Mutating a nanobody against a bacterial VapC family toxin

Target, a type II toxin-antitoxin system VapC family toxin: MLDIDDEARTLAEKIISNKGMPEEFPEDALHIAVAAVNGIEVIITWNIGHLNNPFTRKKIRQIVENQGYACPEICSPDELLEVKK

Starting nanobody: QVQLVESGGGLVQAGGSLTLSCVASGRTSNILTMGWFRQAPGKEREFVAAIVMSDGSTNYADSVKGRFTISRDDAKNTVYLQMNSLKPEETAVYYCAATTVNPLGGMLLLKSYWGQGTQVTVSS

Structure prediction before any mutation:
């Protein structure tokens, strides 16, 4: 289980305040921030509407990288069915 | 959070057999898949075989199908690679790899871990 700490909360607030994520999804922003802070490589999500959009992913990536973190790749389960690990 | 230790590498004659082992330790309950990759001198690391820990399903590179078998010991967080009918071109460092999955909210968070590798040398 990954820990949620002040570093992750700060990054999540930047994601929301810079409009990378709608304000009505603060937990999703927090979970993306936890992933970035902990060096996660890939995020798989079923929330295709607001997270699986290339422009939304680009905005989130820009915010996360501006704060000094590598941004995880955000994918749908369908995208992974055609790629072997 | 996950450490992988390979063993079983060595020198073997072409046509021979060798069994590699990989023991996972640390936070192993989150391991989704374990597998083997290899890297010959001057070449990129390439996939060899993988096993899904939840259901035991396996995948192999075409070059090793029918000769290599990946298996697991559910009780010991260990996977094995049985390599039969070895060819000189299979000389390489063999790396154990594990991919972990952590659920968080409506998301799955994936991270890969690698062992230090074990040398396999196949002489003609």
């Amino acid at each position: 289980m990954l820990d949620i700490d002040d570093e992750a909360r700060t990054l999540a607030e930047k994601i929301i305040s810079n409009k990378g994520m709608p304000e009505e999804f603060p937990e999703d922003a927090l979970h993306i921030a936890v992933a970035a802070v902990n060096g996660i490589e890939v995020i798989i999500t079923w929330n295709i509407g607001h997270l699986n959009n290339p422009f939304t992913r680009k905005k989130i990536r820009q915010i996360v990288e501006n704060q000094g973190y590598a941004c995880p790749e955000i994918c749908s389960p369908d995208e992974l069915l055609e790629v072997k690990k | 959070q996950v450490q992988l230790v390979e063993s079983g590498g060595g020198l073997v004659q072409a046509g021979g057999s060798l069994t590699l082992s990989c023991v996972a330790s640390g936070r192993t309950s989150n391991i989704l898949t374990m597998g083997w990759f290899r890297q010959a001198p001057g070449k990129e690391r390439e996939f060899v075989a993988a096993i899904v820990m939840s259901d035991g399903s396996t995948n192999y590179a075409d070059s090793v199908k029918g000769r290599f078998t990946i298996s697991r010991d559910d009780a010991k967080n260990t996977v094995y690679l049985q390599m039969n009918s070895l060819k000189p071109e299979e000389t390489a460092v063999y790396y154990c790899a594990a991919t972990t999955v952590n659920p968080l909210g409506g998301m799955l968070l994936l991270k890969s871990y690698w062992g230090q590798g074990t040398q396999v040398t196949v002489s003609s």

The site combined a helical face of the target (D28, H31, V34, A35) with a strand running from E41 to T45 and its flanking loops. The nanobody met it with CDR3, whose backbone hydrogen-bonded along that strand. Numbering is sequential along each chain, not an antibody scheme. All structures and binding changes here were computed, not observed. Each candidate carried one nanobody mutation and was compared with the template, the best design up to that point.

The first candidate was L104M, at a CDR3 leucine resting against the target's H31 and V34. When it came to this mutation, predicted binding stayed about where it was. Methionine reached the same residues, probably because it is similarly hydrophobic and flexible enough to fill the same space. The template kept leucine.

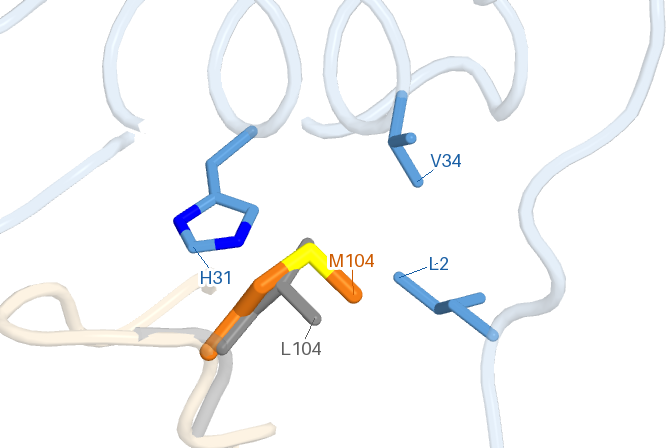
L104M beside the target's H31 and V34, with the old side chain gray, the new one orange and target residues blue. Throughout, dashed lines are the polar contacts of just the one model drawn; the description keeps to bonds found in a majority of the models.

L110P replaced a leucine that touched the target's I44 and made backbone hydrogen bonds with E41 and V42. Due to this mutation, the modelled interaction was severely undermined. No reliable pose emerged. Proline lacks an amide hydrogen and constrains the backbone, so it probably disrupted the strand pairing.

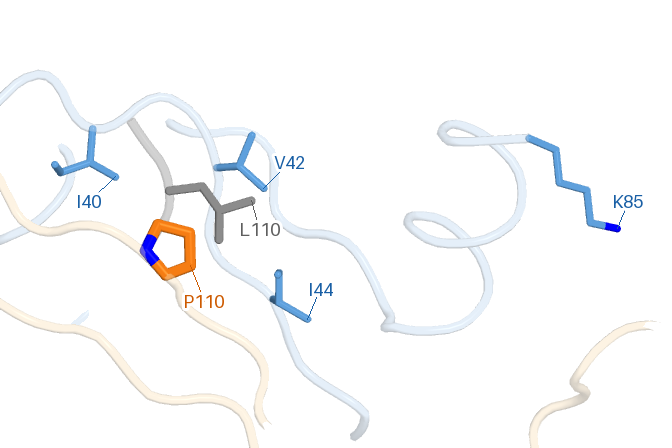
L110P near the target's I40, V42 and I44.

L104V shortened the side chain facing the target's H31 and V34. With it applied, contact was expected to weaken. The binding geometry was uncertain, but valine branches close to the backbone and may not have reached that helix.

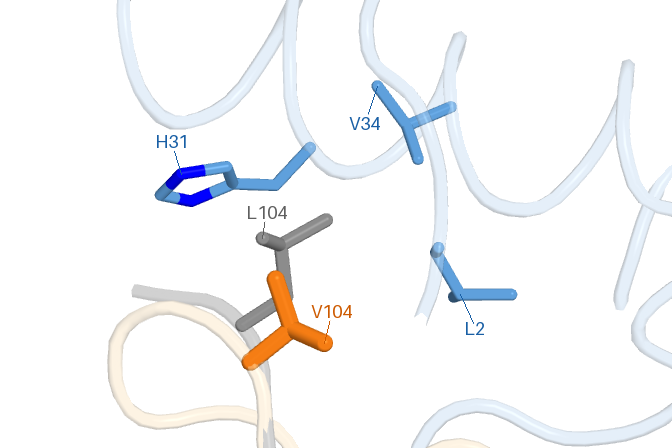
L104V near the target's H31 and V34.

G106V added a side chain where glycine only grazed the target's I44, T45 and W46. For this mutation, predicted binding got worse. The nanobody could not be placed with confidence. The loop may have needed glycine's backbone freedom, or lacked room for valine.

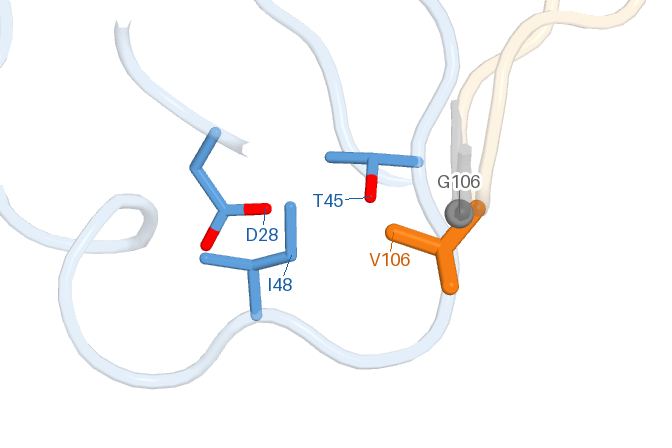
G106V near the target's D28, T45 and I48.

L109S changed a leucine nestled among the target's A35, I40 and I43. As a result, the computed interaction suffered badly. There was no dependable pose to inspect, though a small hydroxyl group seemed a poor substitute for leucine in so hydrophobic a spot.

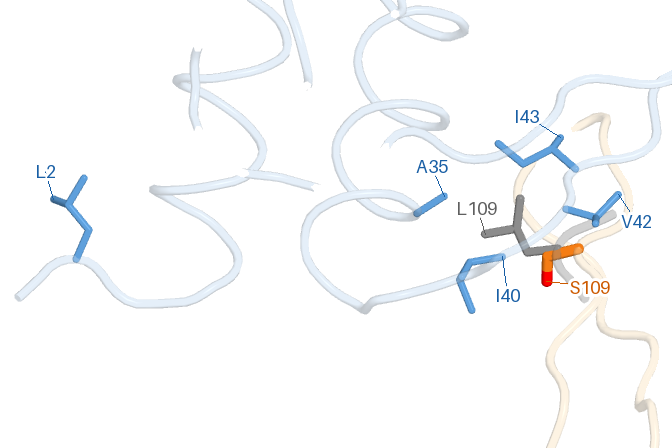
L109S among the target's A35, I40 and I43.

L108R altered a residue that lay against the target's W46 and shared a backbone hydrogen bond with I44. Once it was applied, contact was predicted to weaken. The pose was doubtful. Arginine can stack on tryptophan, but its charge may have been costly to shield from water here.

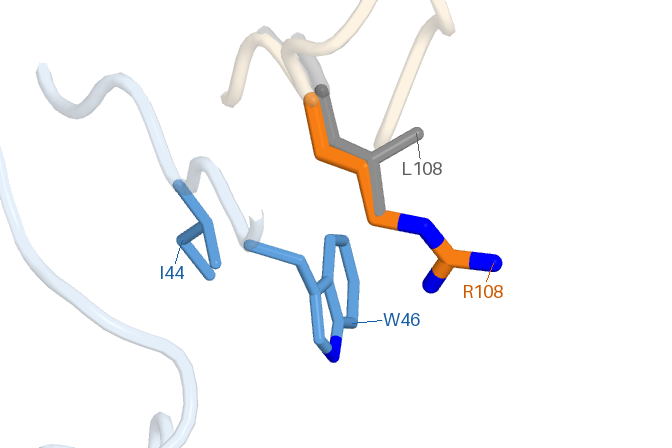
L108R beside the target's I44 and W46.

N102F replaced a CDR3 asparagine that just brushed the target's M1. In this case, predicted binding got better. Phenylalanine settled against M1 and L2, probably burying hydrophobic surface at the target's N-terminus that the smaller, polar asparagine had left exposed. This candidate became the template.

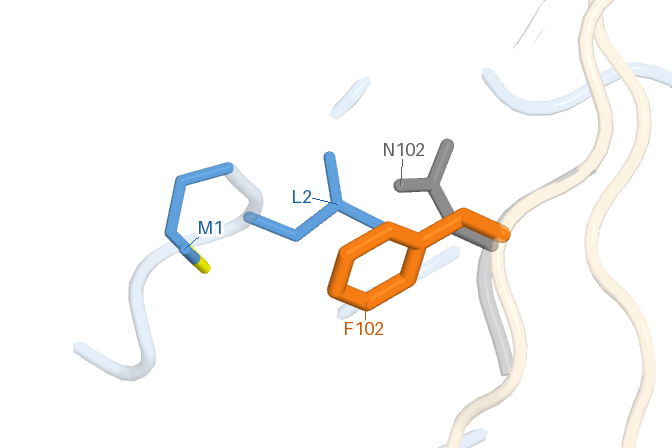
N102F beside the target's M1 and L2.

L110G removed a side chain that, in the new template, touched the target's V42 and I44. Due to this mutation, the modelled interaction was heavily undermined. No trustworthy pose was found. Glycine could in principle keep the backbone bonds to E41 and V42, but probably loosened the strand while giving up its hydrophobic contact.

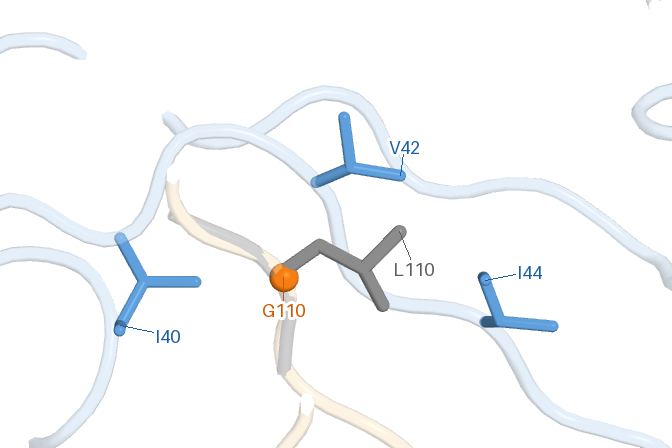
L110G near the target's V42 and I44.

L110Q put a polar amide in place of the same leucine over the target's V42 and I44. With this substitution, contact was expected to weaken. The arrangement of the complex was unclear, but the result suggested that length could not replace hydrophobic character.

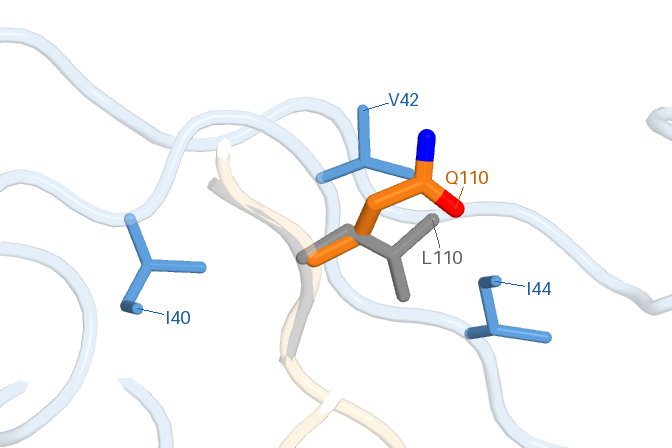
L110Q near the target's V42 and I44.

L110T exchanged that leucine, with its contacts to the target's V42 and I44, for a residue that favors strands. When it came to threonine, predicted binding got worse. The backbone pairing survived and a hydrogen bond to the V42 backbone was added, but the nonpolar contacts disappeared. The nanobody's K111 lost a bond to the target's N38 backbone and leaned on E41, while its S112 lost a bond to E41. The new polar contact apparently could not cover these losses.

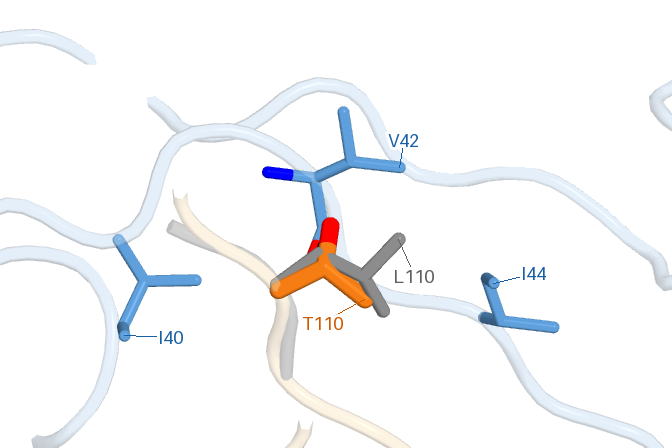
L110T beside the target's I40, V42 and I44.

L109G removed the side chain held by the target's A35, I40 and I43. Owing to this mutation, the computed interaction was undermined. Glycine only skimmed I40, V42 and I43. The nanobody's F102 picked up the target's I40, but its L104 lost V34 and its M107 lost D28 and I32, suggesting that L109 also positioned its neighbors.

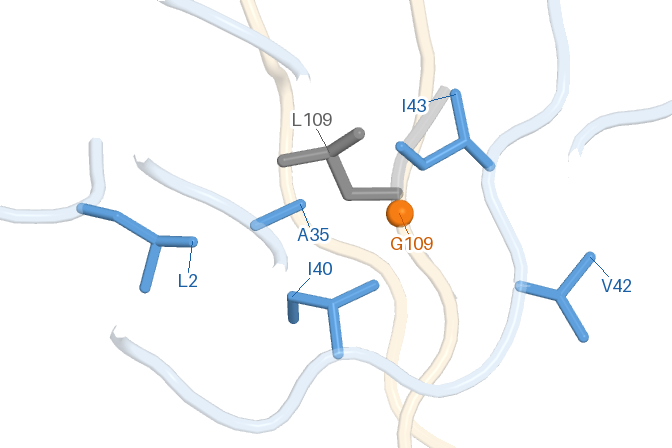
L109G among the target's A35, I40, V42 and I43.

L104T introduced a short polar residue where leucine met the target's H31 and V34. Once it was applied, contact was predicted to weaken. The pose remained uncertain. Threonine shares valine's short, branched shape and may have failed to fit for the same reason.

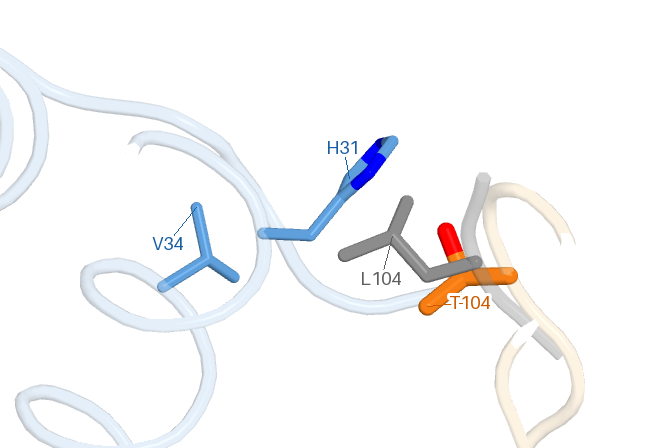
L104T near the target's H31 and V34.

L104Q placed a longer polar residue at that leucine's spot by the target's H31 and V34. For this mutation, predicted binding hardly moved. Glutamine kept H31, gave up V34, and both touched L2 and hydrogen-bonded to its backbone. Elsewhere, the nanobody's M107 lost the target's I32 and its K111 lost the N38 bond. Gains and losses seemed to cancel, and the template was unchanged.

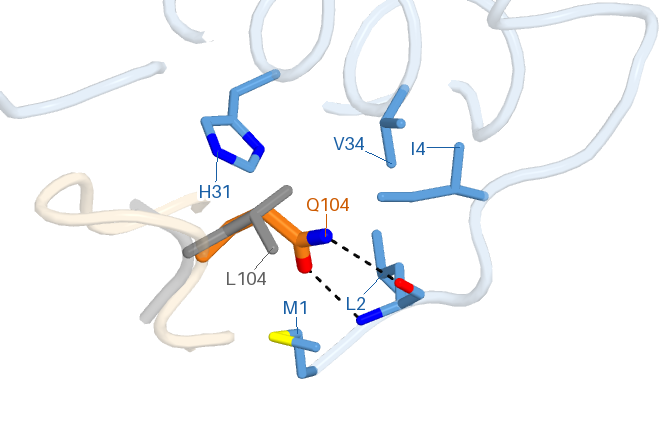
L104Q beside the target's L2, H31 and V34.

M107P replaced a methionine spread across the target's D28, H31, I32 and I43. Due to this mutation, the modelled interaction deteriorated sharply. No convincing pose was obtained. Proline both removed a long side chain and restricted the loop, and either could have been responsible.

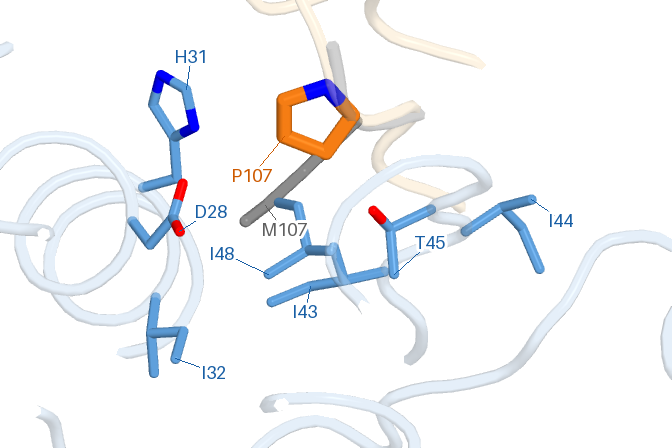
M107P near the target's D28, H31, I32 and I43.

L110Y brought an aromatic ring to the leucine position over the target's V42 and I44. With it applied, contact was expected to weaken. Tyrosine retained the backbone bonds and I44, but no longer lay against V42, and the nanobody's K111 lost the target's N38 and G39. The flat ring probably fitted less well than leucine.

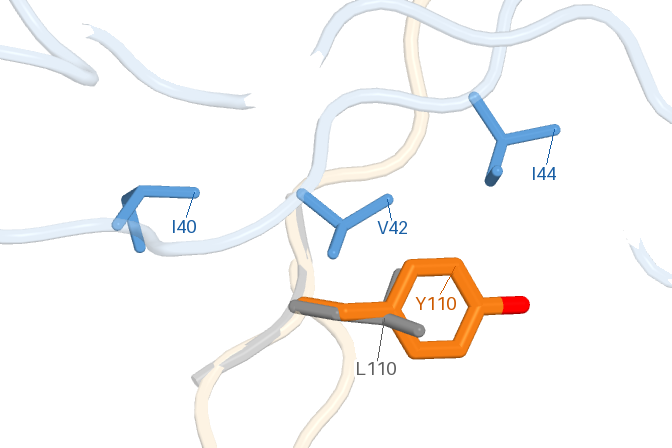
L110Y beside the target's V42 and I44.

S112R changed a CDR3 serine that hydrogen-bonded to the target's E41 through both backbone and side chain. When it came to this mutation, predicted binding got much better. Arginine kept the backbone bond and reached the backbone of the target's C-terminal K85. The nanobody's T33 (CDR1) now met the target's K84, and its F47 (framework) and A50 (CDR2) met K85, although its K111 lost N38 and G39. Arginine probably tethered the target's tail against the nanobody, widening the interface. This candidate became the template.

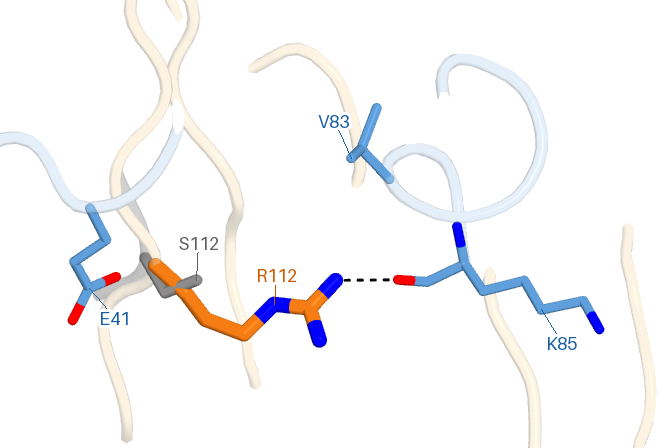
S112R with the target's E41, V83 and K85.

L104H set an imidazole ring where leucine touched the target's H31 and V34. As a result, the computed interaction was undermined. Histidine kept both contacts and hydrogen-bonded to H31, and the nanobody's L109 gained the target's I43. However, its G106 lost a backbone bond with the target's W46, M107 lost D28, and L110 lost V42. Accommodating the rigid ring may have displaced the loop.

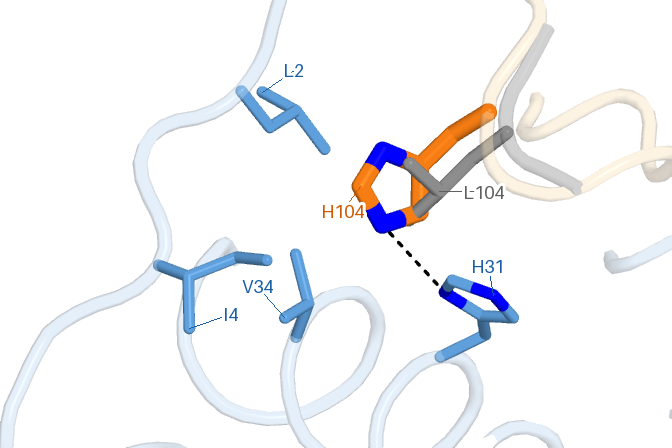
L104H beside the target's H31 and V34.

L104P substituted proline for the same leucine against the target's H31 and V34. With this mutation applied, contact was predicted to weaken greatly. Proline kept only H31, while the nanobody's F102 gained the target's I40 and its L109 gained I43. These modest shifts did not explain so large a drop, though backbone strain may have contributed.

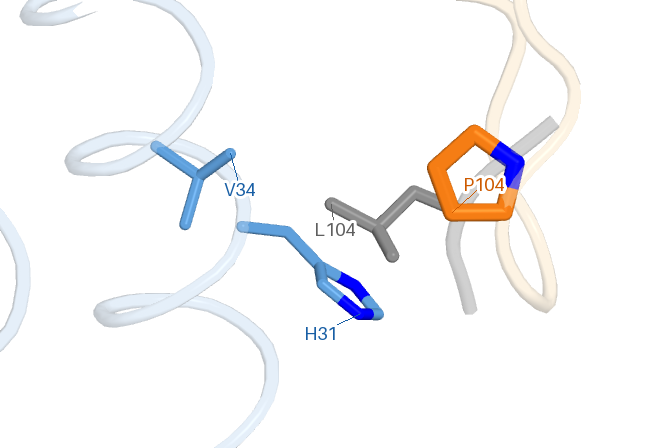
L104P near the target's H31 and V34.

The best design carried N102F and S112R. Its predicted binding was far better than the starting nanobody's, and its interface was modelled with confidence.

Final nanobody: QVQLVESGGGLVQAGGSLTLSCVASGRTSNILTMGWFRQAPGKEREFVAAIVMSDGSTNYADSVKGRFTISRDDAKNTVYLQMNSLKPEETAVYYCAATTVFPLGGMLLLKRYWGQGTQVTVSS

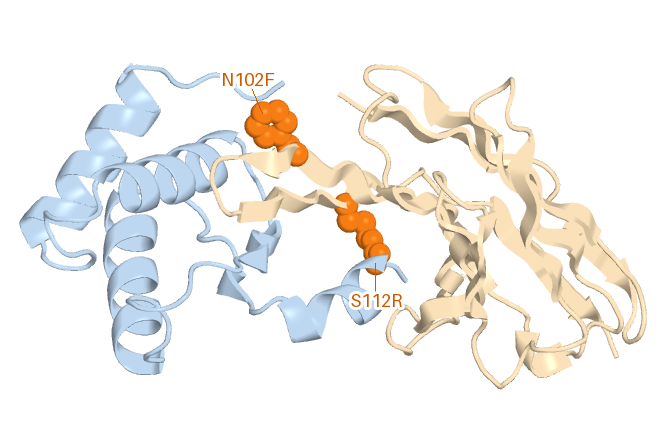
The whole final complex, with the target pale blue, the nanobody pale orange and the side chains changed from the start as orange spheres.

Overall, the predictions favored a CDR3 that paired its backbone with the target's E41, V42, I44 and W46 while covering the nearby hydrophobic surface. On the nanobody, leucine was preferred at 108 against the target's W46, at 109 against A35 and I40, and at 110 over V42 and I44. Methionine suited 107 and glycine suited 106, although each faced only one alternative. Position 104, by the target's H31, accepted side chains with reach and flexibility: leucine, methionine or glutamine.

The predicted gains came at the edges of this core, from phenylalanine at 102 against the target's N-terminus and arginine at 112 reaching its C-terminus. The predictions disfavored proline at 104, 107 and 110, short branched residues or histidine at 104, valine at 106, arginine at 108, small or polar residues at 109 and 110, and tyrosine at 110. An added hydrogen bond brought no predicted gain where it came at the expense of the core's existing contacts.